Biochemist: The target is a diguanylate cyclase from Gammaproteobacteria, possibly just one domain: MVKKAKAAGEPLSVIALDIDHFKAVNDKHGHHVGDSVLVDTAVIFQQYSQDGDLVAQFGGEEFVTLLLCADHAEARSCAERIREGVDAGNGLDVRITVSIGVAEVNTAMESVENAFSRADKALYQAKALGRNHVCCSEAVAGGVSFT

The starting design is a 76-residue minibinder: MSEEEKFELAKKLFKELFSKVKGYDPDEPLKPIKINGDLLWLAPPSSKDKKPYGIWFSRKKHPEIFEKYVEKLKNQ

Backbone model:
């Protein structure tokens, strides 16, 4: 759990991902193609997650992983590899992109749920910036934000 | 941490996150639902009729755990 990661002093990060314009994929190509896109996205997400062994999916097109041994920089790098892999069309039948939000858990100051909320807000920002983008939440307490 | 310990930790953390998802039932266990290539979909059986939520995991990353769930799926 988060408690075990805190005791070991290892970093923990959350990556939240959403498939850009997934409704349009279903509308243009049908639900069978949409389902295939979901599986292919899960494959890519799983392949590029360094310390996230499991990929959660909910809400139809949202994916989340917990990177149990990844700090902010490692998690951001992982997210960019995922975004790039999807954008390049590797292993995908239909051309799509993803938007990604990243947050390192401040295990001294917050729960995983709070970090997930920060990753989700960063994901929203990636969509607002034009999609096909990775946004990172800044550190909680004691951190200095840089852009 | 062993791969089994990492797997159980990840399941617990995802259950905490799932508690924020509409339609989450903490009393319904995650079960193997389907296999798609080297990925297995682990989810509540009731999610078939609702917006899906669950966990994808990989034969390549967790071969022993994957096969354990394959056997469970065959016996359902």
């Amino acid at each position: 759990m988060v408690k075990k990661a805190k005791a070991a002093g290892e970093p923990l990060s959350v990556i939240a991902l959403d498939i850009d314009h997934f409704k349009a994929v279903n509308d243009k190509h049908g639900h069978h193609v949409g389902d295939s896109v979901l599986v292919d996205t899960a494959v890519i997400f799983q392949q590029y997650s360094q310390d996230g062994d499991l990929v959660a999916q909910f809400g139809g097109e949202e994916f989340v992983t917990l990177l149990l041994c990844a700090d902010h920089a490692e998690a951001r790098s992982c997210a960019e590899r995922i975004r790039e892999g999807v954008d390049a069309g590797n292993g995908l039948d239909v051309r799509i992109t993803v938007s990604i939000g990243v947050a390192e858990v401040n295990t001294a100051m917050e729960s995983v749920e709070n970090a997930f909320s920060r990753a989700d807000k960063a994901l929203y920002q990636a969509k607002a910036l034009g999609r096909n983008h990775v946004c990172c939440s800044e550190a909680v307490a004691g951190g200095v934000s840089f852009t | 941490m062993s791969e089994e310990e990492k797997f159980e930790l990840a399941k617990k953390l995802f259950k905490e996150l799932f508690s924020k998802v509409k339609g989450y039932d903490p009393d319904e266990p995650l079960k193997p639902i389907k296999i798609n290539g080297d990925l297995l979909w682990l989810a509540p059986p009731s999610s078939k009729d609702k917006k899906p939520y669950g966990i994808w995991f990989s034969r390549k990353k967790h071969p022993e755990i994957f096969e354990k769930y394959v056997e469970k799926l065959k016996n359902q």

Where does it sit?

Structural biologist: Its first helix lies across the target's Leu54, Ala56, Phe58, Val64 and Leu66, reaching Glu113 and Phe116. Its third strand pairs with the target backbone at Val55 and Gln57. Every structure and outcome here is computed, with no experimental measurements.

Biochemist: Which way does F14P+N36D move binding?

Structural biologist: Downward, by prediction. Binder Phe14 packs against target Leu54, Ala56, Val64, Thr65 and Leu66, and binder Asn36 touches target Val39. The variant has no reliable pose. Proline removes the ring and may disrupt the helix, though Asp36 could contribute.

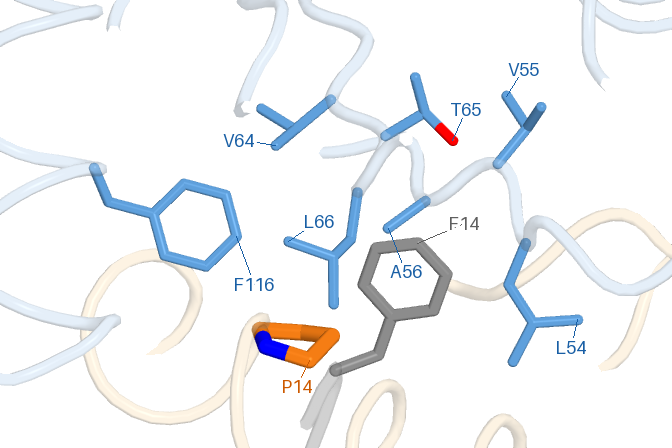
F14P near target Leu54, Val64 and Leu66, with the old side chain gray, the new orange and target residues blue. Dashes in these pictures mark polar contacts in a single prediction; a bond that most other predictions lack is treated as absent in the text.

Biochemist: Is A10E+F14S an improvement?

Structural biologist: No, a large predicted regression, with no dependable pose. Binder Ala10 and Phe14 both rest on target Leu54, and a charge and a small polar group probably suit that greasy surface poorly.

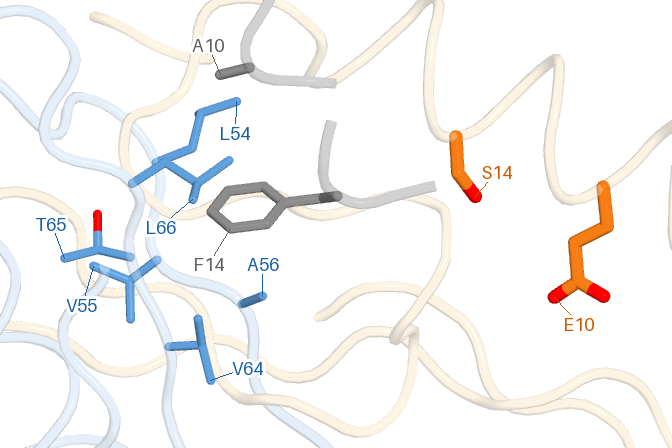
A10E+F14S laid onto the earlier pose, near target Leu54, Ala56 and Leu66.

Biochemist: Is binding preserved with P52M+W56Y?

Structural biologist: No, it is predicted to fall. In the binder's loop, Met52 keeps proline's backbone hydrogen bond to target Gly59 but loses Gly60. On the third strand, Tyr56 keeps tryptophan's backbone pairing, leaves target Val39 and bonds to Gln46. Either edit could be responsible.

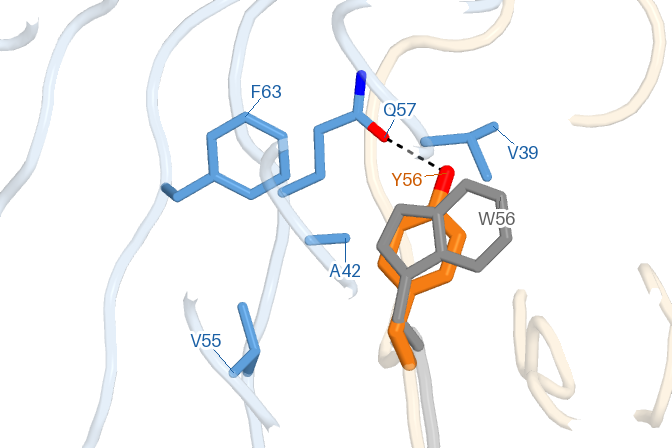
W56Y among target Val39, Ala42 and Gln57.

Biochemist: After K6Y+L17D+H62F, how well does it bind?

Structural biologist: About as well as before, in the model, so the current lead stays. Binder Tyr6 packs on target Leu54 and Leu68, where lysine only grazed Leu68. Binder Asp17 trades leucine's contact with target Phe116 for Phe58, while binder Phe62 adds target Leu54 to histidine's Asp53 contact. Gains and losses may cancel.

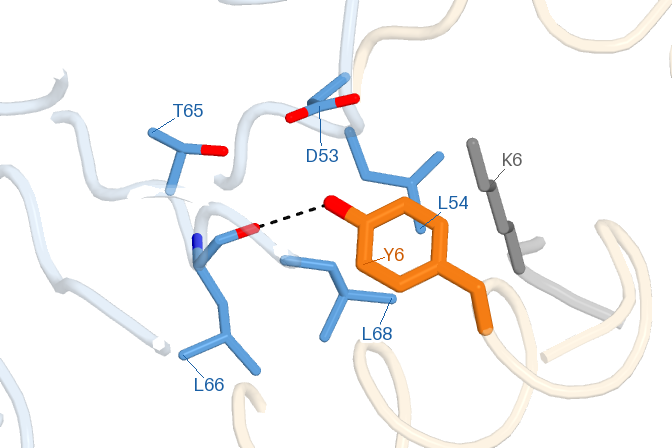
K6Y beside target Leu54, Leu66 and Leu68.

Biochemist: Would E3S+L13W+P52V beat the current lead?

Structural biologist: Probably not; it is predicted to fall far short, without a settled pose. Binder Glu3 has no steady contact, Leu13 touches target Leu66, and Pro52 meets target Gly59 and Gly60. Tryptophan may crowd the helix face, but nothing isolates it.

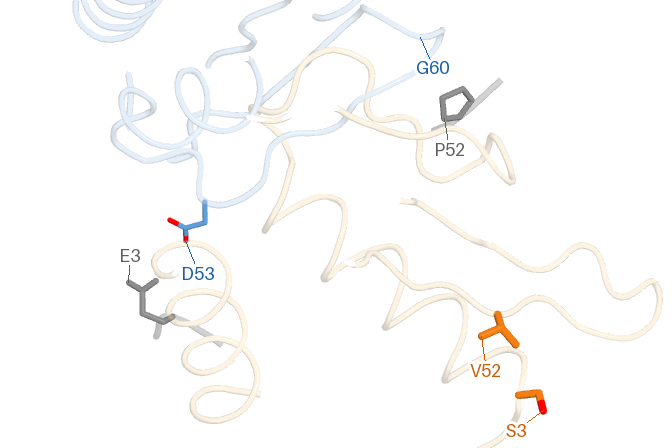
P52V and E3S laid onto the earlier pose, with target Asp53 and Gly60.

Biochemist: Which direction does A10Q+W56Y take?

Structural biologist: Upward: predicted binding improves, making this the current lead. Binder Gln10 keeps alanine's contact with target Leu54. Binder Tyr56 leaves target Val39 but packs on Gln57 and Phe63. Since W56Y also appears in a weaker design, its partner edit seems to matter, though these contacts hardly explain the gain.

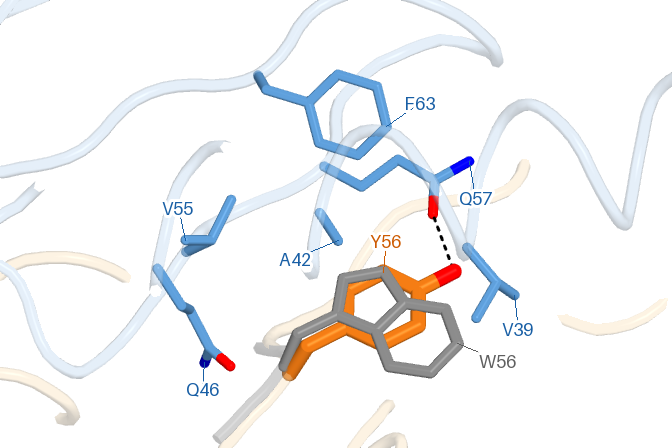
W56Y with target Ala42, Gln57 and Phe63.

Biochemist: Does L17V+L39M improve on that?

Structural biologist: No, the prediction is a regression. In the current lead, binder Leu17 touches target Phe58 and Glu113; the shorter valine swaps Glu113 for Phe116. On the binder's second strand, Met39 adds target Val39 to leucine's Ala42 and Val43. The contacts give no clear cause.

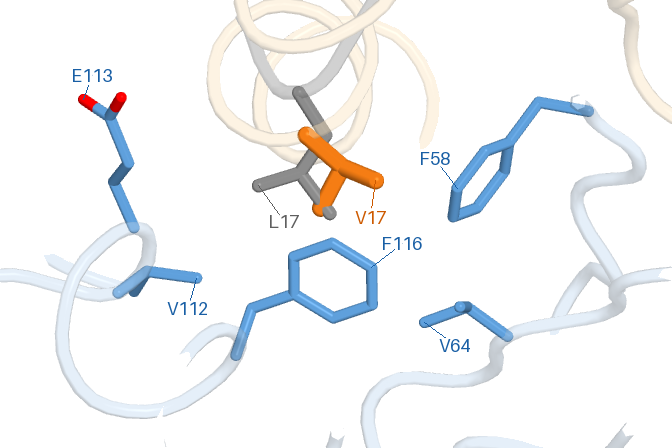
L17V near target Phe58, Glu113 and Phe116.

Biochemist: Does binding survive L9F+Q10Y+I55R?

Structural biologist: No, predicted binding drops sharply and the pose becomes uncertain. Binder Leu9 touches target Met1, while binder Gln10 and Ile55 share target Leu54. The added rings may be too bulky, or arginine may bring charge onto a nonpolar patch.

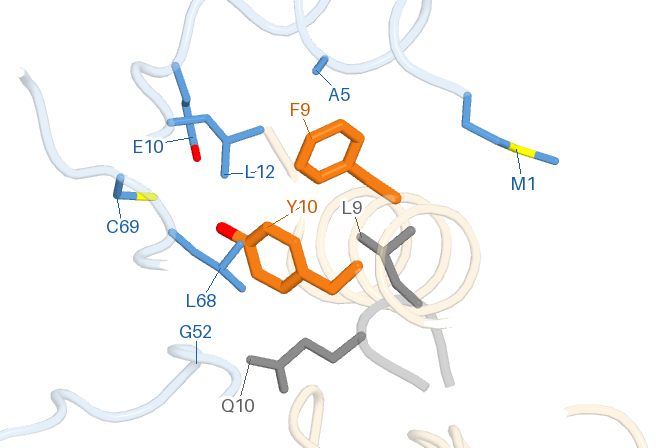
Q10Y and L9F near target Met1, Leu12 and Leu68.

Biochemist: How well does L17I+S19A+H62F bind?

Structural biologist: Better than before, by prediction, and it becomes the current lead. Binder Ile17 keeps target Phe58 and Glu113 and adds Val112 and Phe116, suggesting that its branched shape fits there. Binder Phe62 again gains target Leu54, while binder Ala19 gives up serine's faint touch on target Glu113. The credit can't be divided.

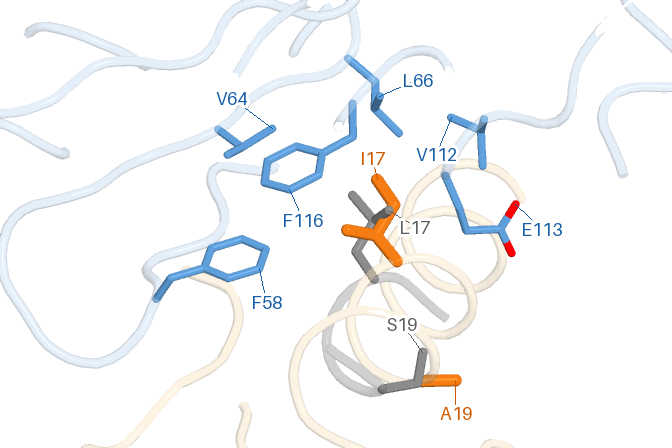
L17I and S19A with target Phe58, Val112, Glu113 and Phe116.

Biochemist: Would F14L+V21Q+P52E outdo the current lead?

Structural biologist: Probably not; it falls short in the model. Binder Leu14 loses the ring's contacts with target Val64 and Thr65. At the same helix's far end, Gln21 keeps valine's contact with target Phe58 but loses Phe116. Binder Glu52 retains proline's backbone bond to target Gly59.

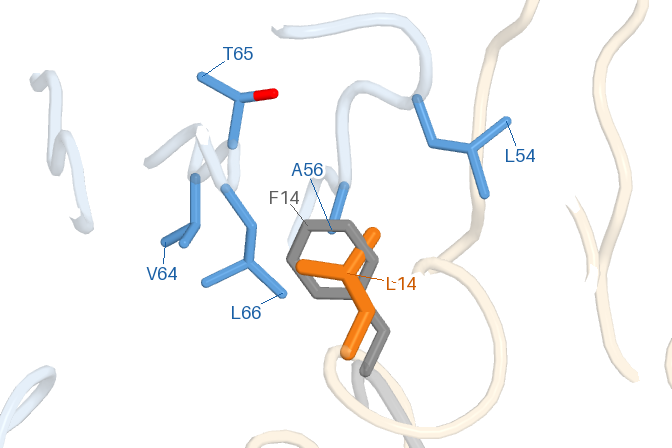
F14L over target Leu54, Val64, Thr65 and Leu66.

Biochemist: Which way does F14L+V21Q go?

Structural biologist: Predicted binding deteriorates. The same contacts with target Val64, Thr65 and Phe116 disappear. Binder Pro52 is intact, so the helix edits suffice for a loss, probably through thinner nonpolar packing.

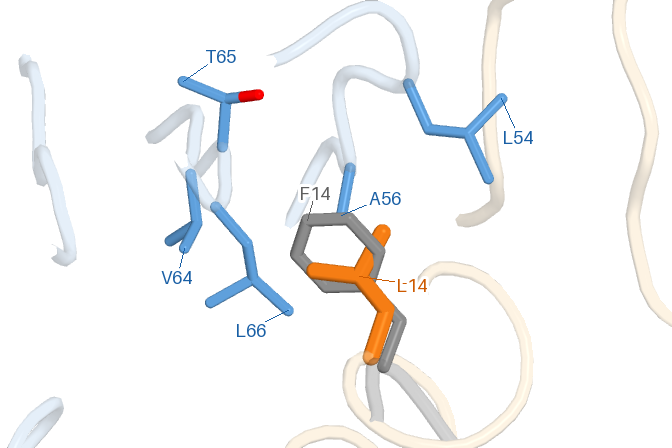
F14L beside target Ala56, Val64 and Thr65.

Biochemist: Is N36K+P52E+Y53D an improvement?

Structural biologist: No, it is a computed regression. Binder Lys36 still touches target Val39, and binder Glu52 still bonds to target Gly59. On the third strand, Asp53 replaces tyrosine's packing on target Phe58 with a bond to the Gly59 backbone, perhaps a poor trade.

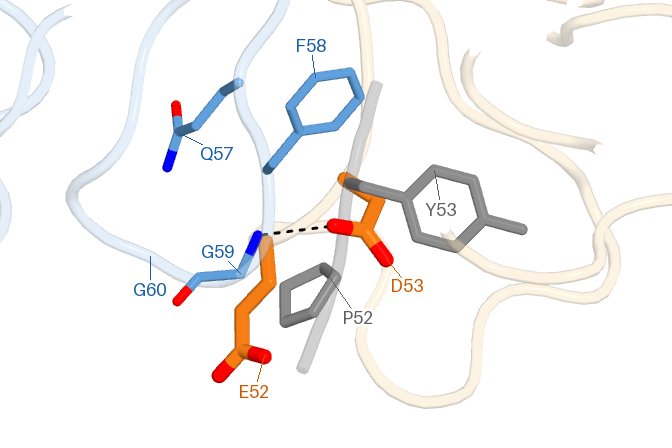
P52E+Y53D beside target Phe58, Gly59 and Gly60.

Biochemist: Is binding maintained with I17L+V21N?

Structural biologist: No, the predicted reduction is large. Binder Leu17 loses target Val112 and Phe116, and binder Asn21 leaves target Phe116 and only brushes Phe58. Together they probably loosen the helix's hold on both rings.

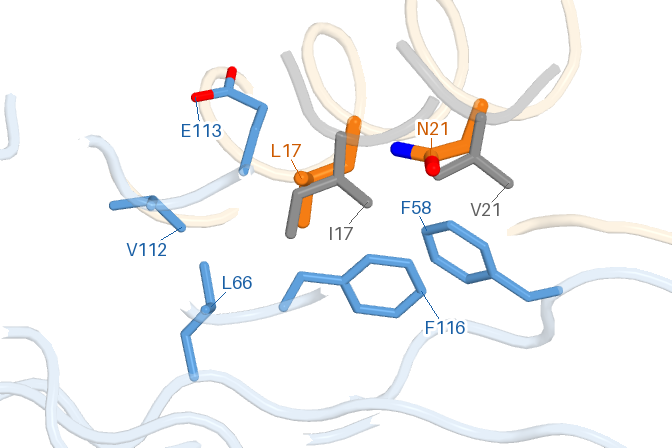
I17L+V21N near target Phe58, Val112 and Phe116.

Biochemist: And how well does F14L+I55L bind?

Structural biologist: Less well than the current lead, by prediction. Binder Leu14 again misses target Val64 and Thr65, and binder residue 55 shifts from target Leu54 to Ala56. Every F14L design is predicted weaker, which suggests the ring matters, although that edit never comes alone.

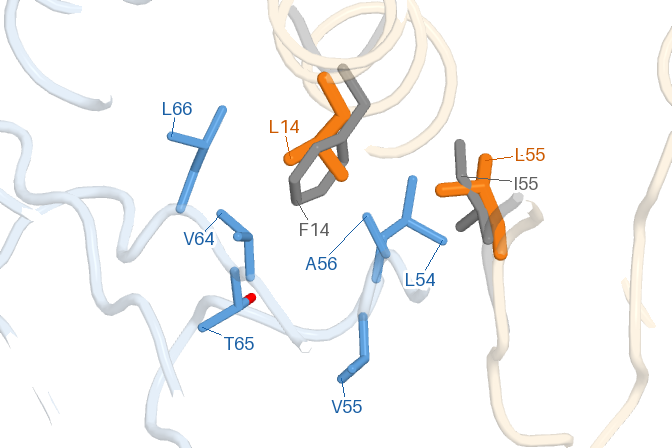
F14L+I55L with target Leu54, Ala56 and Val64.

Biochemist: Would E16D+I55M beat the current lead?

Structural biologist: Probably not; it is modelled far behind. Binder Asp16, like glutamate, sits against the similarly charged target Glu113. Binder Met55 moves from target Leu54 to Ala56, and the helix loses contacts with target Leu68 and Val112. Aspartate suits helices less and methionine suits strands less than the residues they replace, so either could contribute.

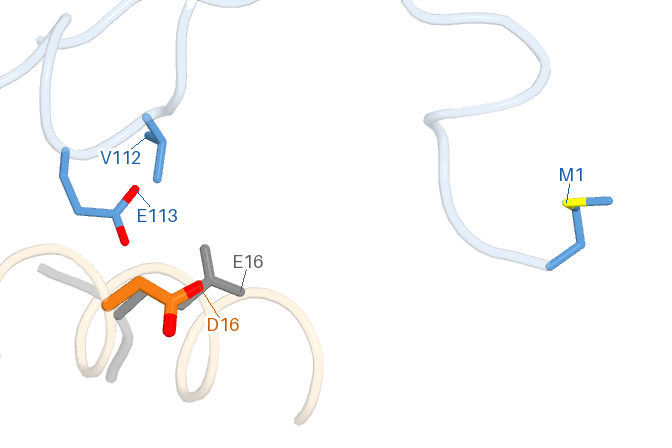
E16D near target Val112 and Glu113.

Biochemist: Which way does Q10A+Y56F move binding?

Structural biologist: Steeply downward, in the prediction. In the current lead, binder Gln10 hydrogen-bonds to the backbone of target Asp53 and Leu54 and packs on Leu68; alanine keeps only the Leu54 packing. Binder Phe56 retains tyrosine's packing and strand pairing. That points toward glutamine's loss, though the missing hydroxyl may matter too.

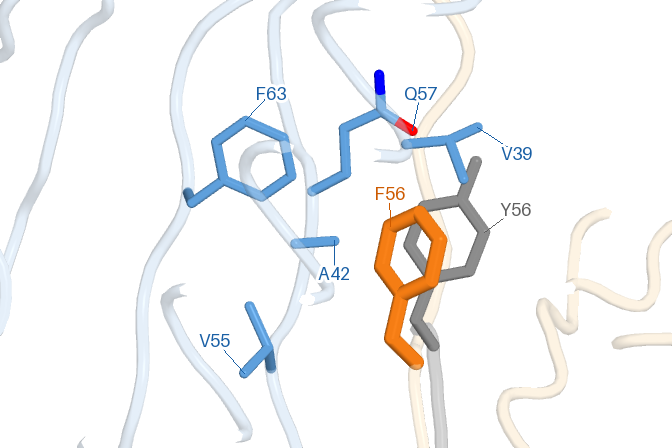
Y56F among target Ala42, Gln57 and Phe63.

Biochemist: Which design is best overall?

Structural biologist: The one carrying A10Q+L17I+S19A+W56Y+H62F, predicted to bind far better than the start, with a confidently modelled interface: MSEEEKFELQKKLFKEIFAKVKGYDPDEPLKPIKINGDLLWLAPPSSKDKKPYGIYFSRKKFPEIFEKYVEKLKNQ

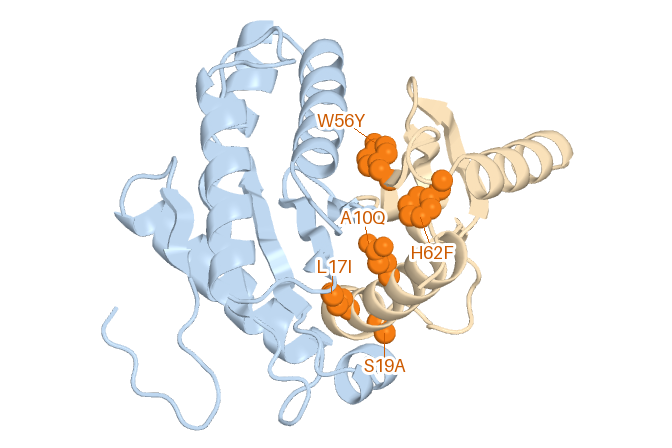
The final complex, with the target pale blue, the binder pale orange and side chains changed from the start as orange spheres.

Biochemist: So what does this target want?

Structural biologist: The predictions favor a largely nonpolar helix face beside a paired strand, although edits always come in groups, so single preferences are inferred. On the binder helix, that means an aromatic Phe14 over target Leu54, Val64 and Leu66, branched Ile17 and Val21 against target Phe58 and Phe116, and a polar Gln10 reaching the target backbone.

Along the binder strand and adjoining loops, they favor backbone bonds from Pro52, Gly54 and Tyr56, the Tyr53 ring on target Phe58, and nonpolar Ile55 and Phe62 on target Leu54.

They disfavor shrinking binder Phe14, making Val21 polar, or replacing Pro52, Tyr53 or Ile55 with the residues tried. Designs with large rings at binder positions 9, 10 or 13 also fare poorly in the predictions.